Mutations in a minibinder modelled against an archaeal MazF

The binder covers a broad surface of MazF, a toxin-family protein from Euryarchaeota. That surface includes nonpolar side chains on helices and strands, exposed backbone groups, and a stretch rich in lysine and arginine. The binder is a largely helical chain of 67 residues with an acidic tail.

Target sequence: MIIEQRDIVLIHFPFTDLSRTKKRPVLVVSSDEFNRLSEDVIVVQITSNLRSGFEEYNVRISNDDLEICYGKPIIPSIVKPYIIFSLDKGLIIKKIGKLNEDKFREVLEKLKEVIFPQ

Starting binder sequence: MDDDFEFTEEMLEAFKAAATALLESMENGAGDNIERVAQKVRKYQRMQMDYFLREDDDDDDFDDDDD

The predicted pose of the binder on its target:
Amino acid sequence: MIIEQRDIVLIHFPFTDLSRTKKRPVLVVSSDEFNRLSEDVIVVQITSNLRSGFEEYNVRISNDDLEICYGKPIIPSIVKPYIIFSLDKGLIIKKIGKLNEDKFREVLEKLKEVIFPQ
Amino acid sequence: MDDDFEFTEEMLEAFKAAATALLESMENGAGDNIERVAQKVRKYQRMQMDYFLREDDDDDDFDDDDD
Repeated sequence: MIIEQRDIVLIHFPFTDLSRTKKRPVLVVSSDEFNRLSEDVIVVQITSNLRSGFEEYNVRISNDDLEICYGKPIIPSIVKPYIIFSLDKGLIIKKIGKLNEDKFREVLEKLKEVIFPQ
Repeated sequence: MDDDFEFTEEMLEAFKAAATALLESMENGAGDNIERVAQKVRKYQRMQMDYFLREDDDDDDFDDDDD
């Protein structure tokens, strides 16, 4: 499976330490070159809990923000750019879609704002 | 209360290091920096693990069916 920047993928959550595997959507933020050369991809969390975390830094997404949708439409969700992790590609179950370039740019801008707050 | 996620000073420093390295890999090419980016990200993600474990609403069926 080829994974590209801006892909939204369903994953086995890497930190399930009990009897149950949890499935989560995440947004791939690492570059296509990174993804090709590494066993991992770098991802940020997606959640349907619209009021979760630092609302100031959350990026609202909906199905209209997808350049590509591979299956069911996504429900309104947020991207949390401040929740980053390195994910083994073997944990990726399937592609859900691809975020459009404008919304992805918004995600990167919010990530930068966490680095350099006002 | 919406959420109890907060940056400690140490977590924020680790996030800044990880995010900066990630952004640099996008700008300058990934080849020399893949392991460095992954290492910094893994350091940060270990610090935020408790937050991940307490997130309840992600249990639901956000496009997790068996197609």

All structures here are modelled, and every binding outcome is a prediction drawn from them rather than a measurement. Each mutant is compared with the parent sequence, the best design up to that point.

The first mutant combines A38I and F52M in the binder's second helix. A38 grazes target S86, while F52 rests on target F13 and I83. In this variant, the predicted interaction with the target is strengthened, and both mutations enter the parent sequence. I38 reaches target F34 and D40, and M52 keeps the old partners while adding target F85. Fuller nonpolar packing may explain the gain, but neither mutation is tested alone.

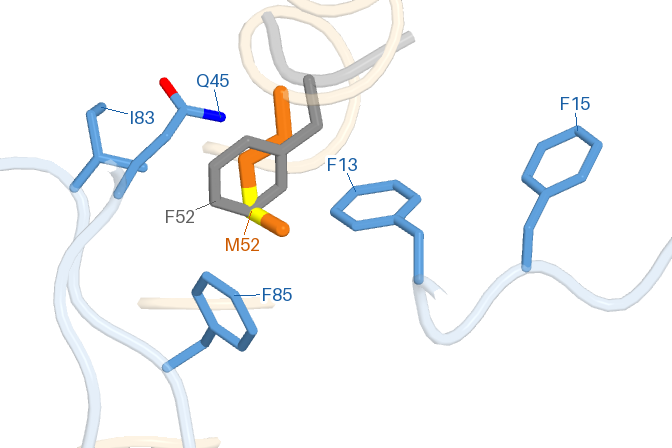
F52M beside target F13, I83 and F85, with the old side chain gray, the new one orange and target residues blue. Each close-up shows one of several predicted models, with close polar atoms joined by dashes; the text goes by what most predictions agree on, which may be fewer bonds.

The next mutant carries G29H, Y44V, Q45Y and M52L. Loop residue G29 brushes target E33. In the second helix, Y44 lies on target Y82 and I84, Y44 and Q45 hydrogen-bond to the backbone of target Y82 and S86 respectively, and M52 meets target F13, I83 and F85. Under these mutations, predicted affinity goes down sharply, and the parent sequence stays. The model cannot place this binder reliably. Valine cannot supply the tyrosine's hydrogen bond, a plausible cost, but any of the changes could contribute.

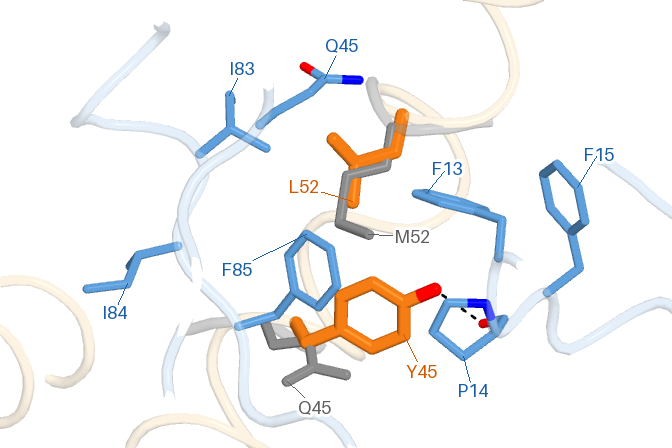
Q45Y and M52L near target F13, F15, I83, I84 and F85.

D65Y replaces a tail aspartate that lies against target K72. This mutation tends to leave predicted binding alone and is not kept. Y65 contacts target K72 and K94 and hydrogen-bonds to both, while binder D66 gains a salt bridge to target K23. The contacts do not explain why these additions bring no benefit.

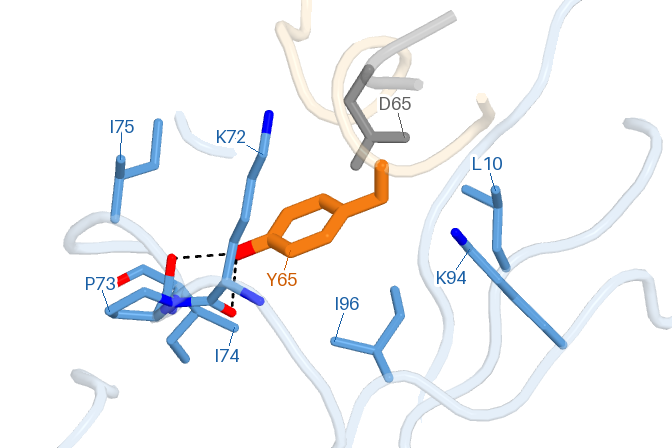
D65Y near target K72, I74 and K94, with the old binder overlaid on the new pose.

D65Y next appears with D4K, D56A and D61G. D4, near the N terminus, has no stable partner, D56 in the second helix skims target K22 and R24, D61 in the third helix touches target I75, and D65 meets target K72. The predicted outcome for engagement of the target is an improvement, and all four are carried forward. A56 sits against target F13 and hydrogen-bonds through its backbone to target R24. Y65 contacts target K72, I74 and I96 and bonds to the nearby backbone, while K4 and G61 make only faint contact. Removing acids may let the crowded, negatively charged tail settle better. Since D65Y alone is neutral, the gain seems to need at least one of its companions.

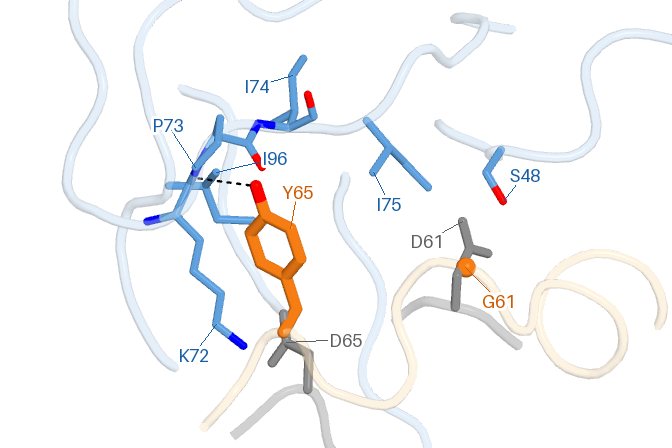
D65Y and D61G beside target S48, K72, I74, I75 and I96.

L23P and F62T alter separate helices. L23, in the first, leans on target L111 and K112, and F62, in the third, on target P25, S48 and I75. The pair is predicted to impair binding severely and is discarded. No trustworthy pose emerges. Proline lacks the amide hydrogen that a helix needs, making L23P the likelier cause, though the pair does not isolate it.

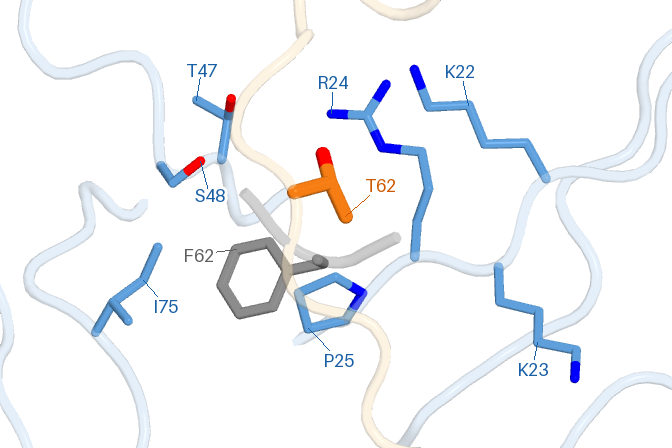
F62T near target R24, P25, S48 and I75.

F62V changes only the ring that lies on target P25, S48 and I75. The sequence containing it is predicted to bind about as tightly as the parent sequence, which is retained. V62 touches target R24 and P25, and the tail trades salt bridges: binder D59 gains one while D57 and D63 lose theirs. The tail apparently adjusts to a small side chain here, which adds to the suspicion of proline in the previous mutant.

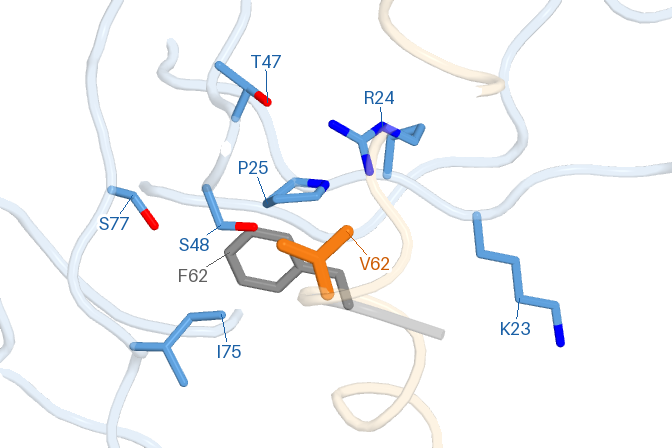
F62V beside target R24, P25, S48 and I75.

F62W puts a larger ring at the same site, again replacing the contacts of phenylalanine with target P25, S48 and I75. In the F62W variant, the modelled interaction is strengthened, and tryptophan joins the parent sequence. W62 keeps those partners, extends to target R24, I74 and I96, and hydrogen-bonds to target S77. The indole probably succeeds by covering more nonpolar surface and offering a hydrogen-bond donor that both phenylalanine and valine lack.

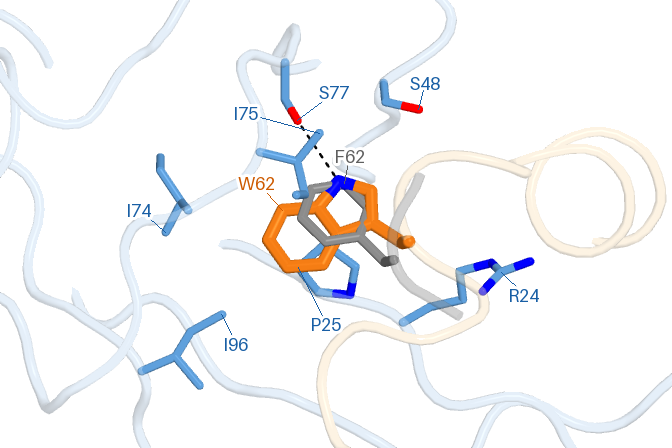
F62W among target R24, P25, S48, I74, I75, S77 and I96.

L22E and Y44R introduce charges into the first and second helices. L22 nestles against target S30 and I42, while Y44 covers target Y82 and I84 and bonds to the backbone there. Under this pair, expected affinity falls steeply, and neither is kept. The model finds no dependable pose. Burying charges against largely nonpolar surface is a likely penalty. Both mutants that remove Y44 fare badly, although each carries other changes.

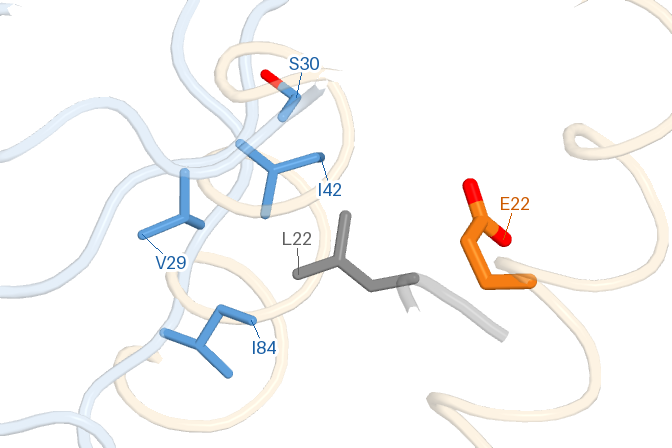
L22E near target V29, S30, I42 and I84, with the mutant overlaid on the earlier design's pose.

Consider M26L, which replaces a first-helix methionine touching target L108. It tends to leave predicted binding unchanged, so methionine stays. L26 retains target L108 and adds target S30 and S31, while binder I34 loses target S38. Either nonpolar side chain seems adequate here.

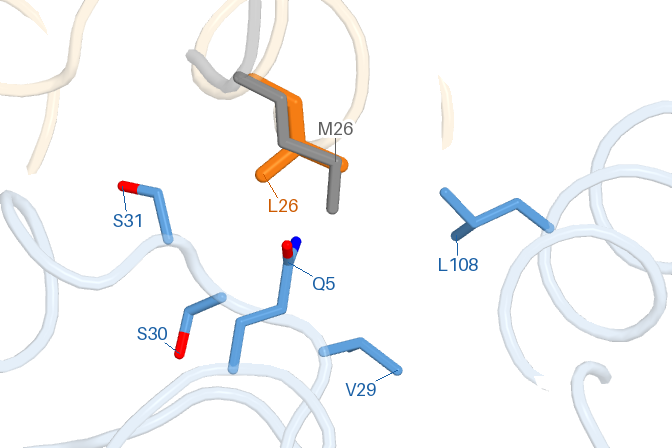
M26L beside target V29, S30, S31 and L108.

Q45R changes a second-helix glutamine that lies on target F85 and hydrogen-bonds to the backbone of target S86. The computed outcome is essentially no change, and the parent sequence stands. R45 preserves both interactions and adds a hydrogen bond to the serine side chain. A long side chain ending in a donor appears to suffice, with or without a charge.

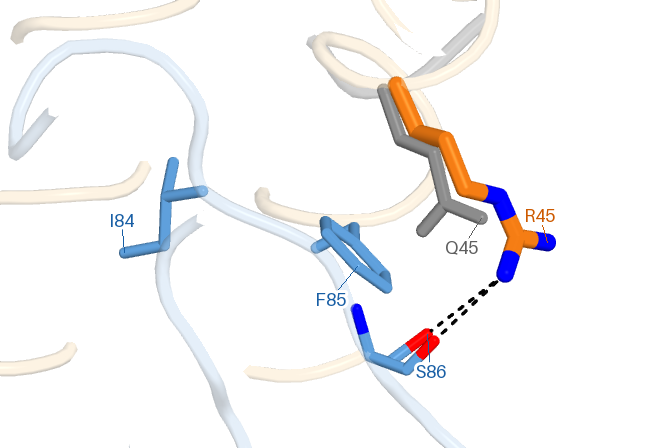
Q45R beside target I84, F85 and S86.

A30G is paired with D58E. A30, in the loop after the first helix, touches target E33 and F34 and bonds through its backbone to the glutamate. D58, ending the second helix, makes a backbone hydrogen bond to target N49. The pair is predicted to impair binding and is dropped. G30 keeps only glancing contact, the backbone of E58 bonds to target R24 instead, and binder M52, L53 and E55 each lose a contact. A looser loop, a shifted helix end, or both could be responsible.

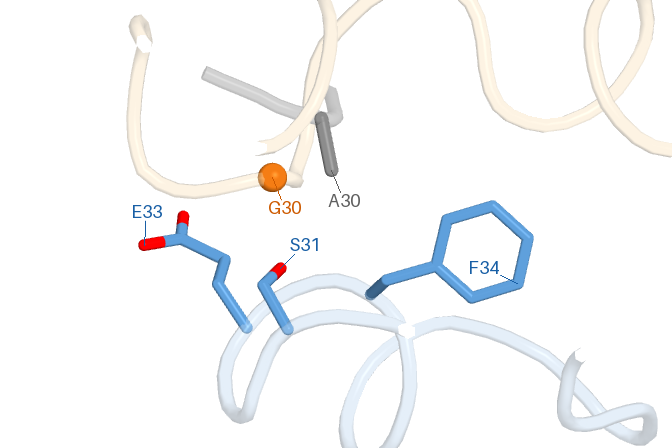
A30G near target S31, E33 and F34.

I38E replaces the second-helix isoleucine that rests on target F34. The sequence containing I38E binds with much the same predicted tightness and is not adopted. E38 still touches target F34 and gains a hydrogen bond to target S86, but lies close to the like charge of target D40. These effects may cancel, and the position evidently does not demand a nonpolar residue.

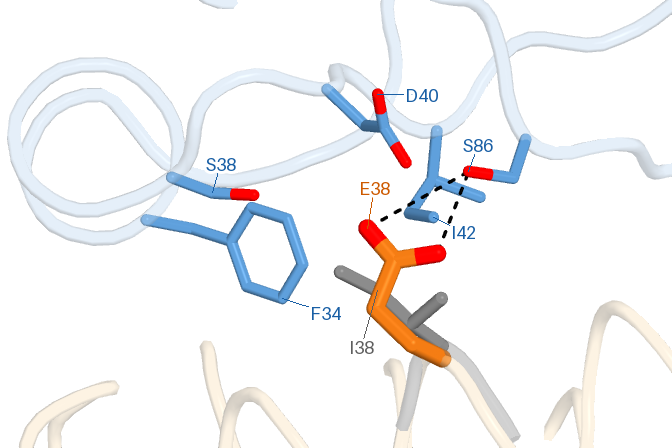
I38E among target F34, S38, D40, I42 and S86.

Another mutant combines A19N, E55R, A56V and Y65L. A19, in the first helix, meets target L111 and I115. In the second, E55 forms a salt bridge with target K80 and hydrogen bonds with target T47 and N49, and A56 touches target F13. Y65 in the tail spreads over target L10, K72, P73, I75 and I96. In this variant, the predicted interaction is weakened, and the parent sequence is unchanged. N19 and V56 keep their contacts and add others, but R55 only grazes the target and L65 has no lasting partner. Charge reversal beside target K80 and loss of the tyrosine are the likeliest costs, though they cannot be separated.

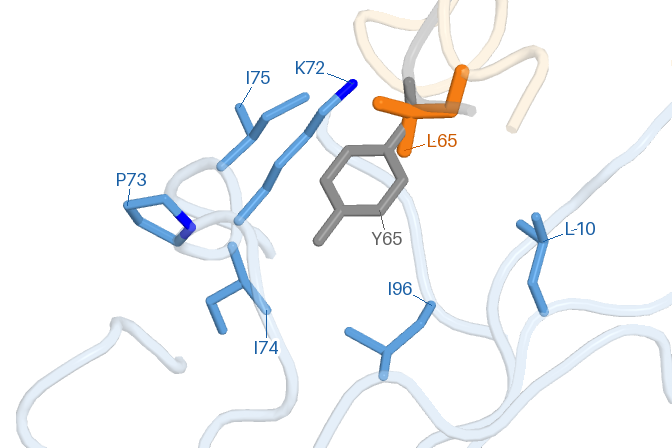
Y65L near target L10, K72, P73, I75 and I96.

A56I enlarges the alanine that touches target F13 and bonds through its backbone to target R24. Under A56I, predicted affinity holds steady, and alanine is retained. I56 keeps both interactions and reaches target K22, while binder D57 loses its bonds to that lysine, perhaps an even exchange. This tolerance makes A56V a less likely cause of the preceding loss.

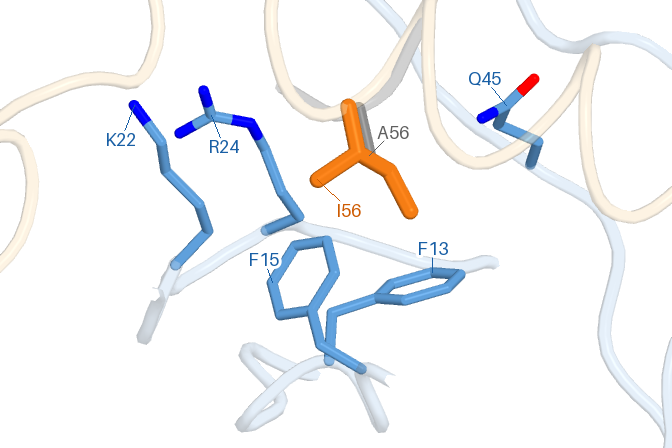
A56I beside target F13, K22 and R24.

S25A removes a hydroxyl from a first-helix residue that only skirts target S31 and F34. It tends to leave modelled binding as it is and is not carried forward. A25 has no consistent target contact, suggesting that this position contributes little.

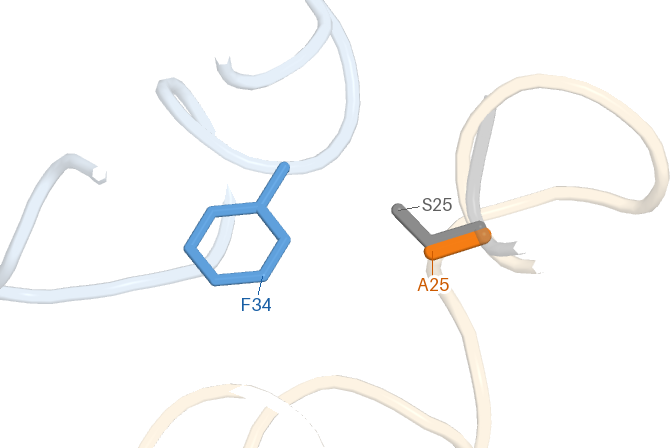
S25A near target F34.

G29K and A30L enlarge neighbouring loop residues. G29 lightly contacts target E33, and A30 sits against target E33 and F34. The predicted outcome for engagement is a large loss, and the parent sequence stays. No reliable pose is obtained. The turn may need glycine's backbone freedom or lack room for leucine. Both mutants that replace G29 fare badly, but neither isolates it.

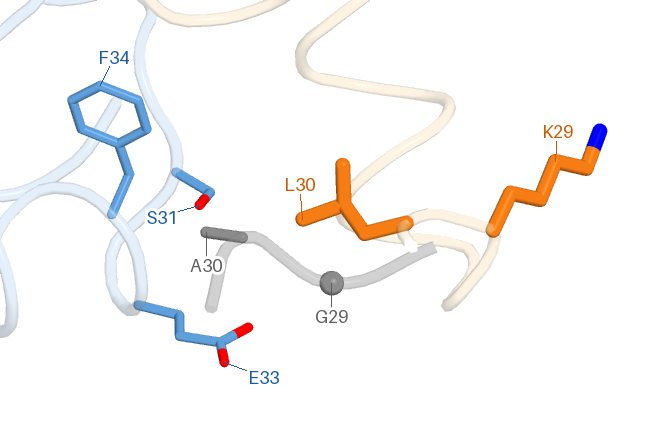
A30L and G29K near target S31, E33 and F34, with the mutant overlaid on the earlier design's pose.

The best design overall is the F62W mutant, which also carries D4K, A38I, F52M, D56A, D61G and D65Y. Its interface is modelled with confidence, and it is predicted to bind far better than the starting binder.

Final binder sequence: MDDKFEFTEEMLEAFKAAATALLESMENGAGDNIERVIQKVRKYQRMQMDYMLREADDDDGWDDYDD

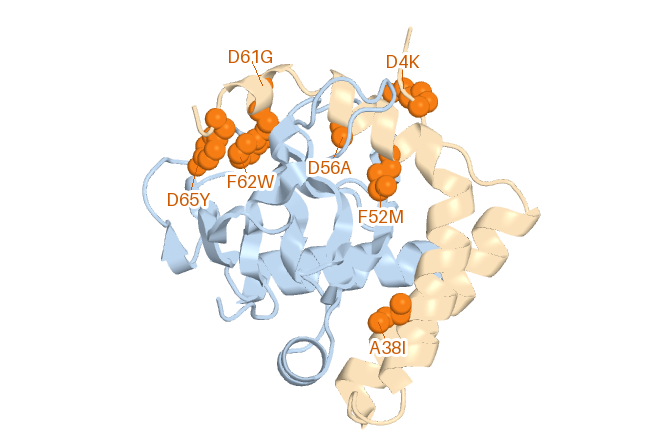
The final complex, with the target pale blue, the binder pale orange and side chains that differ from the start as orange spheres.

The predictions favor a nonpolar binder face with well-placed polar anchors. Binder F5, F7 and F15 cover target F54, Y82 and V114, while A19, L22, L23 and M26 meet target I42, L108, L111 and I115. Along the target's Y82 to S86 segment, the favored design uses binder V41 and M52 for packing, tyrosine at 44, and hydrogen-bond donors at 45 and 48. It keeps an acid at 55 opposite target K80 and tyrosine at 65. Some of these preferences rest on modelled contacts alone or on grouped mutations. The clearest single gain is tryptophan at 62, which fills the patch around target P25, I75 and I96 and bonds to target S77.

Binder positions 25, 26, 38, 45 and 56 tolerate the single substitutions tried, and extra contacts there bring no predicted gain. The grouped losses argue against proline in the first helix, charges at 22 and 44, a positive residue at 55, and changes to the G29 and A30 turn.